The binder covered a patch of cytidine deaminase from Haladaptatus made up of short helical stretches and the loops around them, including a segment near the C-terminus. The surface mixed aromatic and aliphatic side chains with charged groups and exposed backbone.

Target sequence: MDELVEQAREVQEQAHVPYSDYPVGAALRTVDGTVFVGCNIENANYSNSLHAEEVAIAEAIKQGHREFERLAVSSARRDGVTPCGMCRQTLAEFCDEALEVVCDEGDGEATTYTLGELLPNTITEEMLE

Starting binder: SYSREEKIRIYIYWAEAEIRDLEREIREAERDGDERRVKADKYELAESQVYLYNLRAQLRALQ

Folding the sequences together gives this model.
């Protein structure tokens, strides 16, 4: 099992999720091998809720890291969880399209995407309507 | 690289798609009687709707 997936599984136990009952853990590895973790922290004002991926990358940026290679996400409530659209956009602000995003499928399985697959950034005519 | 306006339009497009997927998932969870899944999906839908509203407001401010 991917070590980042293990860290994402562990950190979600600290989540604060009174509104959704849906804990998520994230583990983000920098290119130099440093790992930052995060879990979701909900707020009654949903606009102020912090997502697991956001918590992880915020700590990494605060500590001076700017280059990332791999992110894992996990939820005990749902196999195959991927970052939500808000988190994909936050990740895209700091990470290139090649960032590997490993999604915990349960039972030691995982599906790996790139950030570019999860947030296609090529403008189409539909997007300009 | 895309301008901020172009990025906002891309983000709106994908947020709209995500909301449609969530609405479908909620209907499926309701039919299945999966109350825990309905609760989680409705929370995520509410977050996504506010997020989309804010994106649209930002696009209007750029016009």
């Amino acid at each position: 099992m991917d070590e980042l997936v293990e860290q994402a599984r562990e950190v979600q136990e600290q989540a604060h999720v009174p509104y959704s009952d849906y804990p998520v853990g994230a583990a983000l590895r920098t290119v130099d091998g440093t790992v930052f973790v995060g879990c979701n922290i909900e707020n009654a004002n949903y606009s102020n809720s912090l997502h697991a991926e956001e918590v992880a990358i915020a700590e990494a940026i605060k500590q001076g890291h700017r280059e990332f290679e791999r992110l894992a996400v996990s939820s005990a409530r749902r196999d195959g969880v991927t970052p939500c659209g808000m988190c994909r956009q936050t990740l895209a602000e700091f990470c290139d399209e090649a960032l590997e995003v490993v999604c915990d499928e349960g039972d030691g399985e995982a599906t790996t995407y790139t950030l570019g697959e999860l947030l296609p950034n090529t403008i189409t005519e539909e997007m300009l309507e | 690289s895309y301008s901020r306006e172009e990025k906002i339009r891309i983000y709106i497009y994908w947020a709209e798609a995500e909301i449609r997927d969530l609405e479908r998932e909620i209907r499926e969870a309701e039919r299945d009687g999966d109350e825990r899944r309905v609760k989680a999906d409705k929370y995520e839908l509410a977050e996504s709707q506010v997020y989309l509203y804010n994106l649209r407001a930002q696009l209007r401010a750029l016009q």

The binder, a 63-residue minibinder, met this surface with two helices. Helix 1 lay along target residues 119 to 128 and reached G85 and Q89, while helix 2 ran past the target's Y19, Y46 and R78. All the complexes were models, and every binding outcome was predicted from them, not measured. A script chose the mutations, and each mutant was built on and compared with the incumbent, the best design up to that point.

## Mutant 1: K39->E

K39, on the binder's second helix, only grazed the target loop from P18 to D21. Changing it to glutamate was predicted to impair binding. The mutant could not be docked with confidence, so there were no new contacts to read. The charge reversal probably mattered because it put an acid near the target's D21.

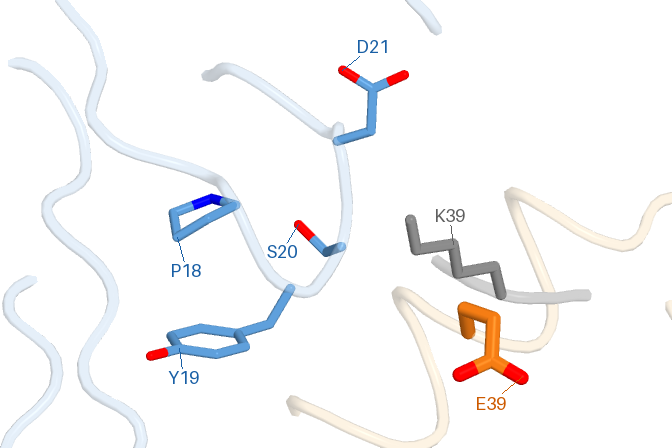
K39->E beside target P18, Y19, S20 and D21, with the old side chain in gray, the new one in orange and the target's residues in blue. Here and below, any dashes link polar atoms that lie close in one sampled model; the text follows the consensus of the predictions, so the two can differ.

## Mutant 2: Y43->Q

Y43, a turn further along helix 2, rested against the target's Y19, S20, E42 and Y46 and hydrogen-bonded to S49. The glutamine mutant ranked lower and had no reliable pose. Glutamine can make hydrogen bonds too, so the likelier loss was the broad ring that had filled this site.

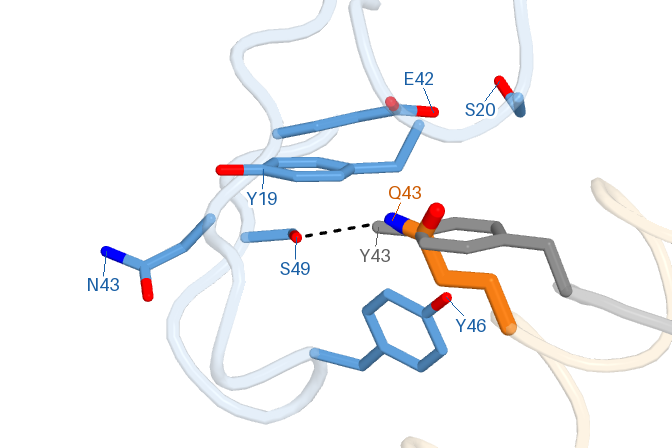
Y43->Q among target Y19, S20, E42, Y46 and S49.

## Mutant 3: K39->I

This mutation replaced the binder's lysine at the edge of the target's P18 to D21 loop with a branched hydrocarbon. It was computed to be unfavorable, and the binder's placement became uncertain. Since a neutral residue also fell short, the lysine's charge or reach appeared to be useful in itself.

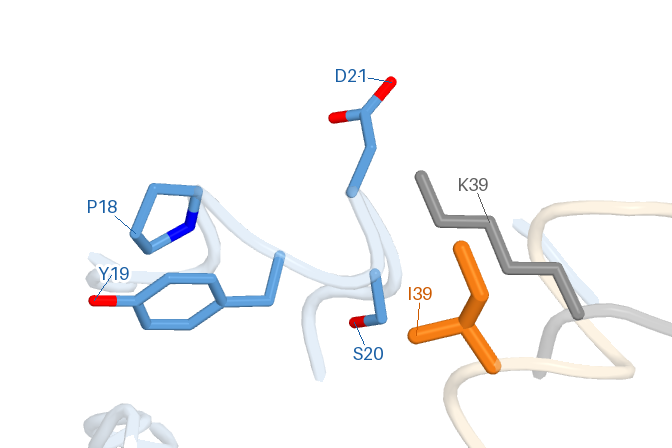
K39->I next to target P18, Y19, S20 and D21.

## Mutant 4: A46->Q + E47->L

On helix 2, A46 touched the target's Y46, while E47 lay against the target's Y46 and M86 and hydrogen-bonded to its H51. Together the two mutations were predicted to be damaging, and no dependable complex emerged. Glutamine may have crowded the alanine's space, and leucine could not keep the hydrogen bond, but their effects could not be separated.

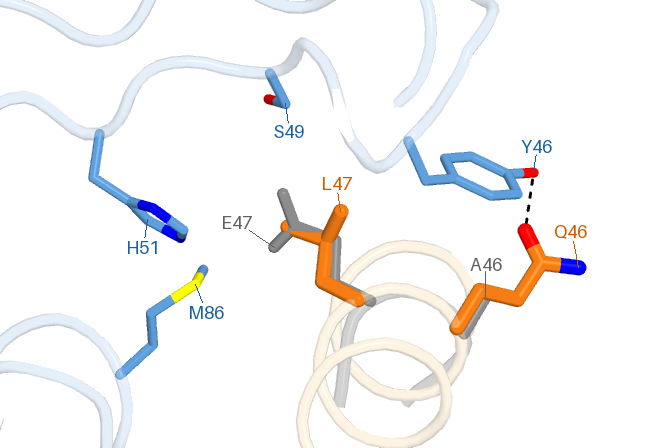
A46->Q + E47->L near target Y46, S49, H51 and M86.

## Mutant 5: R36->P

The binder's R36, early in helix 2, leaned on the target's R77, bringing like charges close. Proline was predicted to be tolerated, with essentially no change in rank, so the incumbent stayed. The new residue made no lasting contact with the target. Relief from repulsion may have offset the lost packing and proline's cost to a helix, or the position may simply have mattered little.

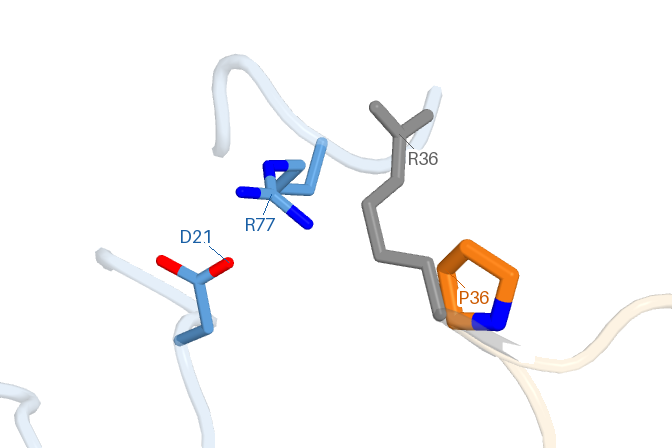
R36->P with target D21 and R77.

## Mutant 6: E47->F

Here the binder's E47 was changed alone, exchanging the acid that bonded to target H51 and touched Y46 and M86 for an aromatic ring. The mutant ranked lower, with no trustworthy pose. Both hydrophobic replacements tried here had removed the partner for the target's histidine, which suggested that the site called for a polar group.

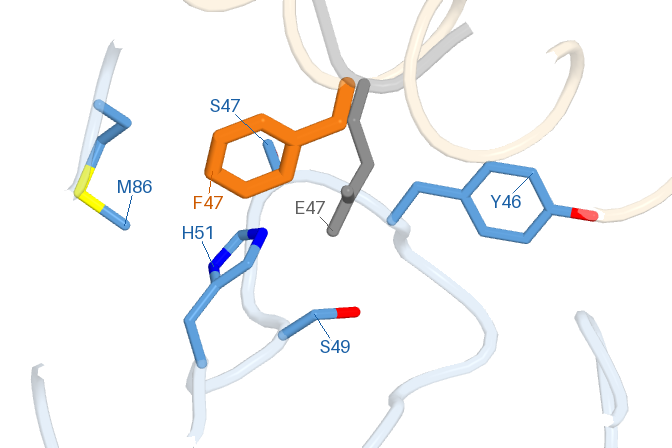
E47->F facing target Y46, S47, S49, H51 and M86.

## Mutant 7: Y43->F

This mutation removed just the hydroxyl from the binder's Y43, the residue that bonded to target S49 and sat among Y19, S20, E42 and Y46. It was predicted to improve binding, and the mutant became the incumbent. F43 kept the same packing partners without the hydrogen bond, and the binder's V50 gained a contact with target S47. Taken with the glutamine result, this pointed to the ring as the useful part. The hydroxyl may not have repaid the cost of shedding its water.

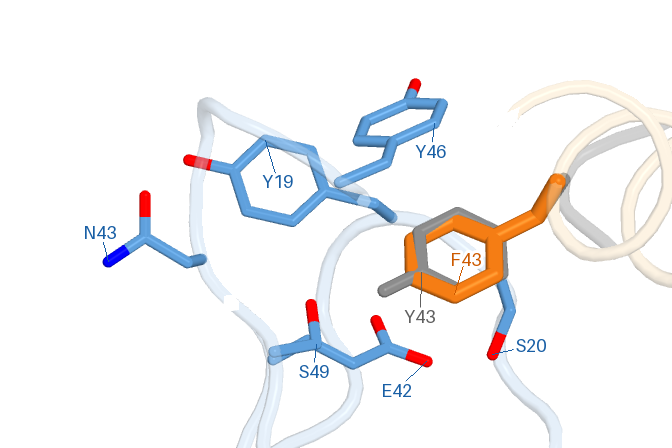
Y43->F surrounded by target Y19, S20, E42, Y46 and S49.

## Mutant 8: Y11->E

Y11, on the binder's first helix, lay against the target's Q89. Glutamate was predicted to impair binding severely, and the model no longer settled on a clear pose. An aromatic face had given way to a shorter, charged side chain, which was probably a poor match for the uncharged surface around target Q89 and L119.

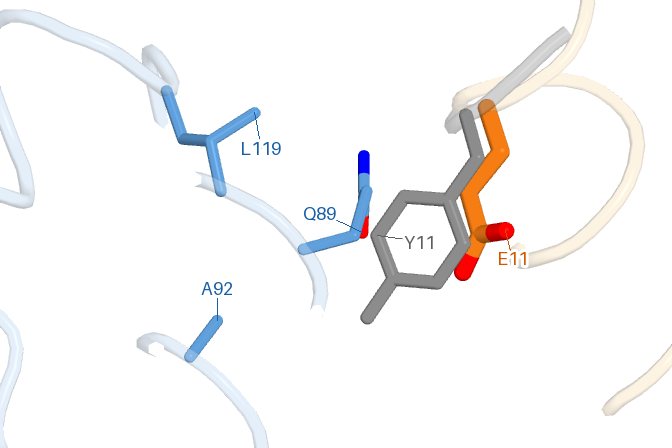
Y11->E near target Q89, A92 and L119.

## Mutant 9: R9->Y

The binder's R9, also on helix 1, touched L128 near the target's C-terminus. The tyrosine mutant ranked higher and was carried forward with F43. Y9 met the same leucine, while contacts from binder I10 to target M127 and from binder E47 to target M86 dropped out. The gain therefore seemed to lie in the quality of the packing, a ring being a better cover for leucine than a flexible, charged arginine.

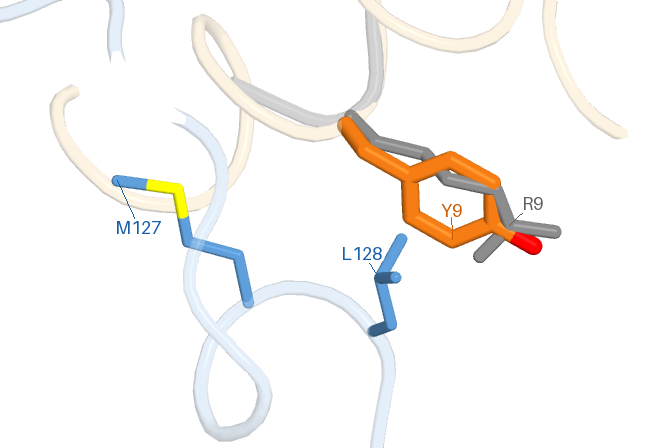
R9->Y beside target M127 and L128.

## Mutant 10: Y11->T + W14->V

In the incumbent, the binder's Y11 touched target Q89 and L119, and W14 spread across L119, P120 and M127 with a hydrogen bond to the P120 backbone. Shrinking both was computed to be highly unfavorable. T11 touched and hydrogen-bonded to Q89, but V14 reached only P120, and the binder's Y2 and I10 lost contacts along target N121 to I123. The small side chains probably left a hydrophobic patch uncovered, though neither could be blamed individually.

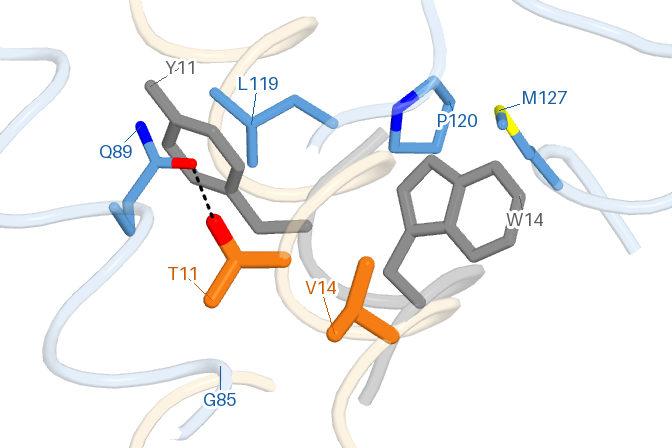
Y11->T + W14->V with target G85, Q89, L119, P120 and M127.

## Mutant 11: Y9->H

Histidine put a smaller, more polar ring in place of the binder's Y9, which rested on target L128. The change was predicted to be damaging. H9 nevertheless kept that contact and added a hydrogen bond to the target's M127 backbone, while binder I10 and Y51 regained target M127 and Q89, respectively. These additions did not explain the result, but tyrosine's larger nonpolar face may have suited the leucine better.

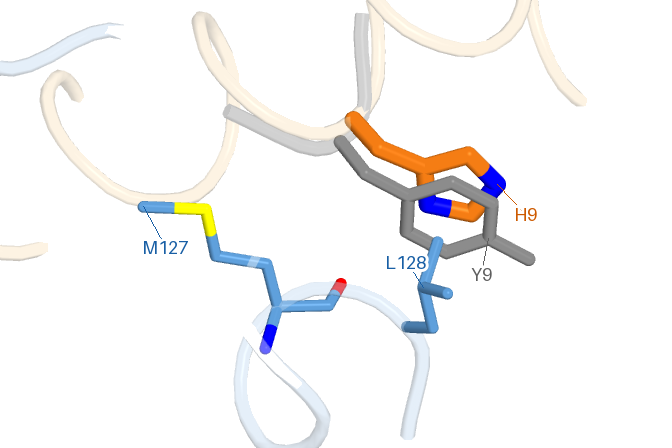
Y9->H alongside target M127 and L128.

## Mutant 12: Y11->E + A40->M

Glutamate again replaced the binder's Y11, which covered target Q89 and L119, this time with methionine replacing A40, which sat against target Y22. The pair ranked far lower and yielded no credible pose. Y11->E alone had been very costly in an earlier incumbent and could have accounted for this, so little was learned about position 40.

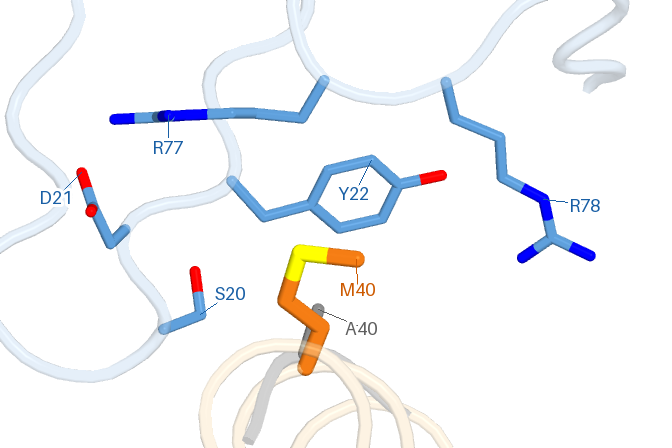
A40->M near target S20, D21, Y22, R77 and R78.

## Mutant 13: Y11->N + E18->F

Both mutations fell on binder helix 1, where Y11 touched target Q89 and L119 and E18 hydrogen-bonded to the backbone of target G85. The combination was predicted to impair binding. N11 stayed on Q89, bonding through its own backbone, and F18 lay against target G85, R88 and L119. Other contacts shifted, including a new salt bridge from binder E25 to target R78. The new packing apparently did not make up for losing the tyrosine ring, the glutamate's bond, or both.

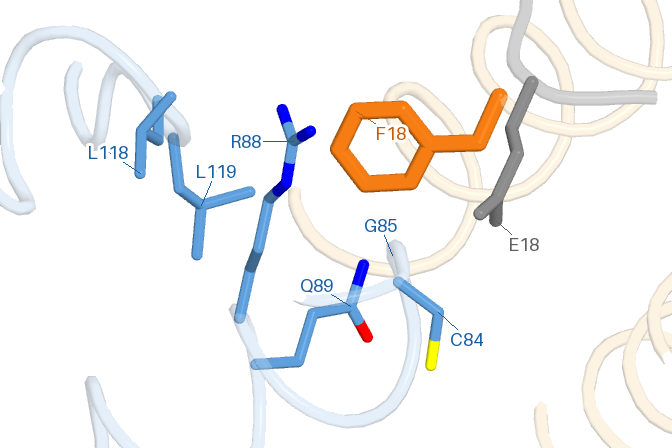
E18->F among target C84, G85, R88, Q89 and L119.

## Mutant 14: K39->R

The binder's K39, by now resting on target S20, was exchanged for the other long, basic residue. Arginine was predicted to be tolerated, ranking about level with the incumbent, and was not kept. R39 retained S20 and added hydrogen bonds to the backbone of target P18 and Y19, without evident benefit. Alongside glutamate and isoleucine, this suggested that a long, positive side chain was what counted near the target's D21.

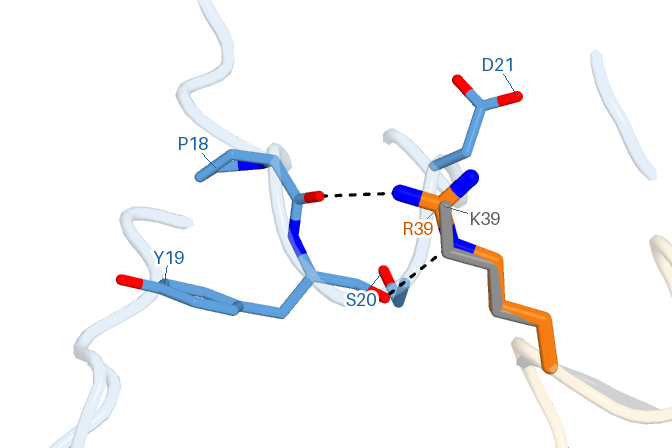
R39 in place of K39 (K39->R), beside target P18, Y19, S20 and D21.

## Mutant 15: Y9->F + F43->S

The binder's Y9, against target L128, lost its hydroxyl, and F43, against target Y19, S20, E42 and Y46, lost its ring. This was computed to be strongly unfavorable, and the complex could not be modeled with confidence. Serine was the more plausible cause, given the earlier result with glutamine at 43, but Y9->F was never tested alone.

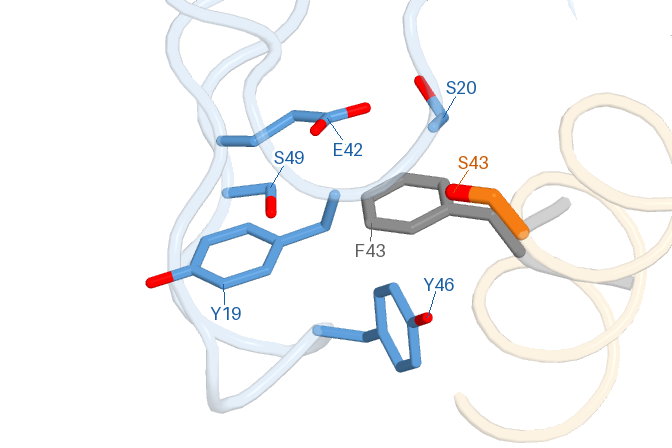
F43->S amid target Y19, S20, E42, Y46 and S49.

## Mutant 16: I10->K + V50->H

I10 on binder helix 1 touched target N121 and I123, and V50 on helix 2 touched target S47. The double mutation was predicted to be advantageous, giving a new incumbent. K10 lay along target I123 and M127 and hydrogen-bonded to the P120 backbone, a bond that the binder's W14 gave up. H50 stayed on target S47, binder Y51 regained its bond to target Q89, and binder E6 moved from target I123 to L128. Lysine may have offered both a nonpolar stem and a donor for an exposed carbonyl, and histidine may have suited the serine, but the credit belonged to the pair.

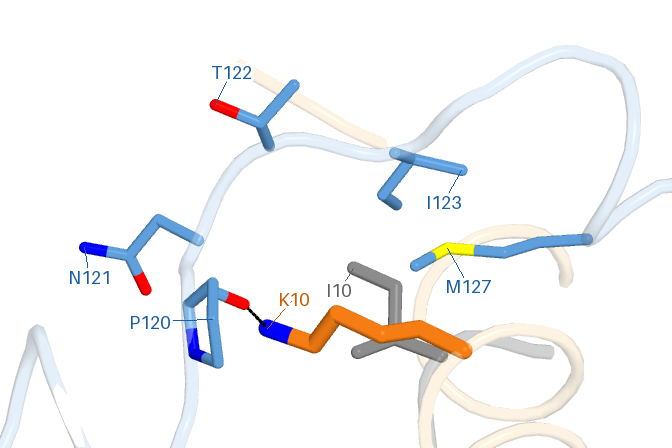
I10->K with target P120, N121, T122, I123 and M127.

## Mutant 17: Y2->H + K7->R

Y2, in the binder's N-terminal loop, rested on target I123 and hydrogen-bonded to its backbone, while K7 on helix 1 only brushed that residue. The mutant ranked much lower. Neither new side chain held a contact with the target, and binder E6 and K10 lost target L128 and M127, respectively, although some contacts formed elsewhere. Losing the tyrosine probably loosened this end of the binder, but an effect of the arginine could not be excluded.

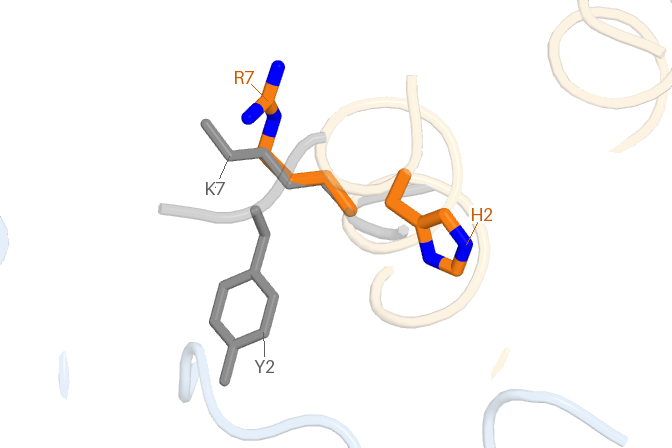
Y2->H + K7->R, with the old binder laid onto the new pose and no target residue close enough to be drawn.

## Mutant 18: E18->M

This mutation changed only the binder's E18, the hydrogen-bond partner of the target's G85 backbone. Methionine was predicted to impair binding sharply. M18 touched G85 without bonding to it, and amid other rearrangements the binder's K10 traded its bond to target P120 for one to N121, while Y11 lost target L119. G85 begins a target helix, where a free backbone NH is well served by a carboxylate. That would explain why methionine could not stand in, and it fitted the earlier mutant carrying phenylalanine here.

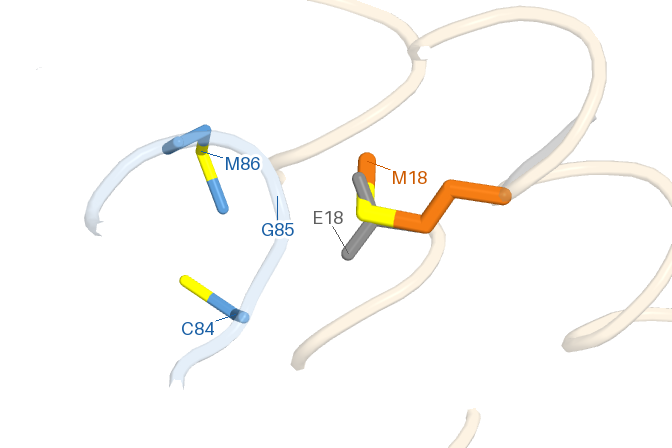
E18->M next to target C84, G85 and M86.

## Mutant 19: K10->Y + Y13->W

The binder's K10 bonded to the target's P120 backbone and touched I123 and M127, while Y13 lay against target E126 and M127. Enlarging both was predicted to be severely damaging. Y10 met target L119, P120 and M127 but made no hydrogen bond, and W13 kept its predecessor's partners. The binder's W14 lost target M127 and picked up R88. The bulkier rings may have crowded the tryptophan aside, though the cost could not be assigned to either mutation.

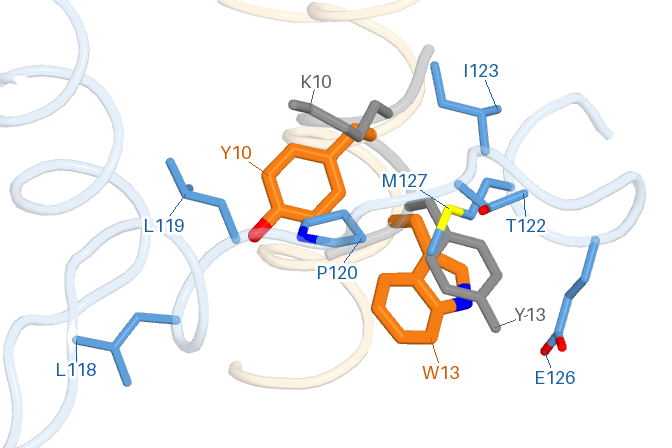
K10->Y + Y13->W along target L119, P120, I123, E126 and M127.

## The design that emerged

The best design was mutant 16, carrying R9->Y + I10->K + Y43->F + V50->H. It ranked far higher than the starting binder, and its interface was modeled with confidence.

Final binder: SYSREEKIYKYIYWAEAEIRDLEREIREAERDGDERRVKADKFELAESQHYLYNLRAQLRALQ

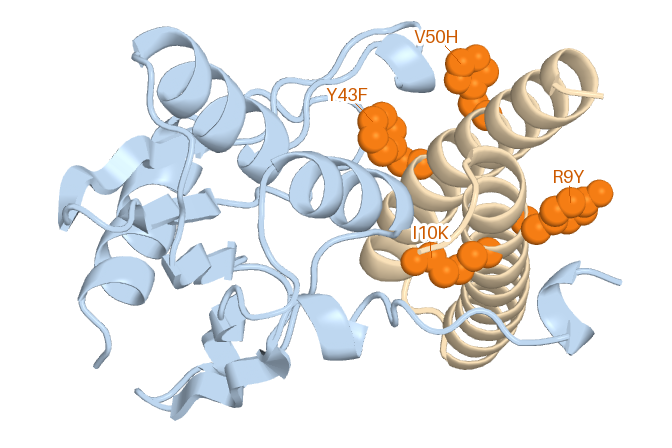
The whole final complex, with the target in pale blue, the binder in pale orange and the side chains that differ from the start as orange spheres.

On binder helix 1, the predictions favored aromatic side chains over the target's largely nonpolar surface: Y9 on L128, Y11 on Q89 and L119, and, on the evidence of paired mutations, W14 on P120 and M127. Y2, in the preceding loop, likewise seemed worth keeping on target I123. Exposed target backbone appeared to want polar partners, most clearly the binder's E18 at G85, and perhaps K10 at P120, which was favored only in combination with H50.

On binder helix 2, they favored phenylalanine at 43 against the target's Y19 and Y46, glutamate at 47 for the target's H51, and lysine or arginine at 39 near the target's D21. Position 36 appeared permissive. The predictions argued against small or polar replacements for the rings at binder positions 11 and 43, hydrophobic replacements for the acids at 18 and 47, removal of the positive charge at 39, and added bulk at 10 and 13 together. Extra hydrogen bonds alone did not earn a higher rank, and the favored designs appeared to be those that matched each side chain to the chemistry of the surface beneath it.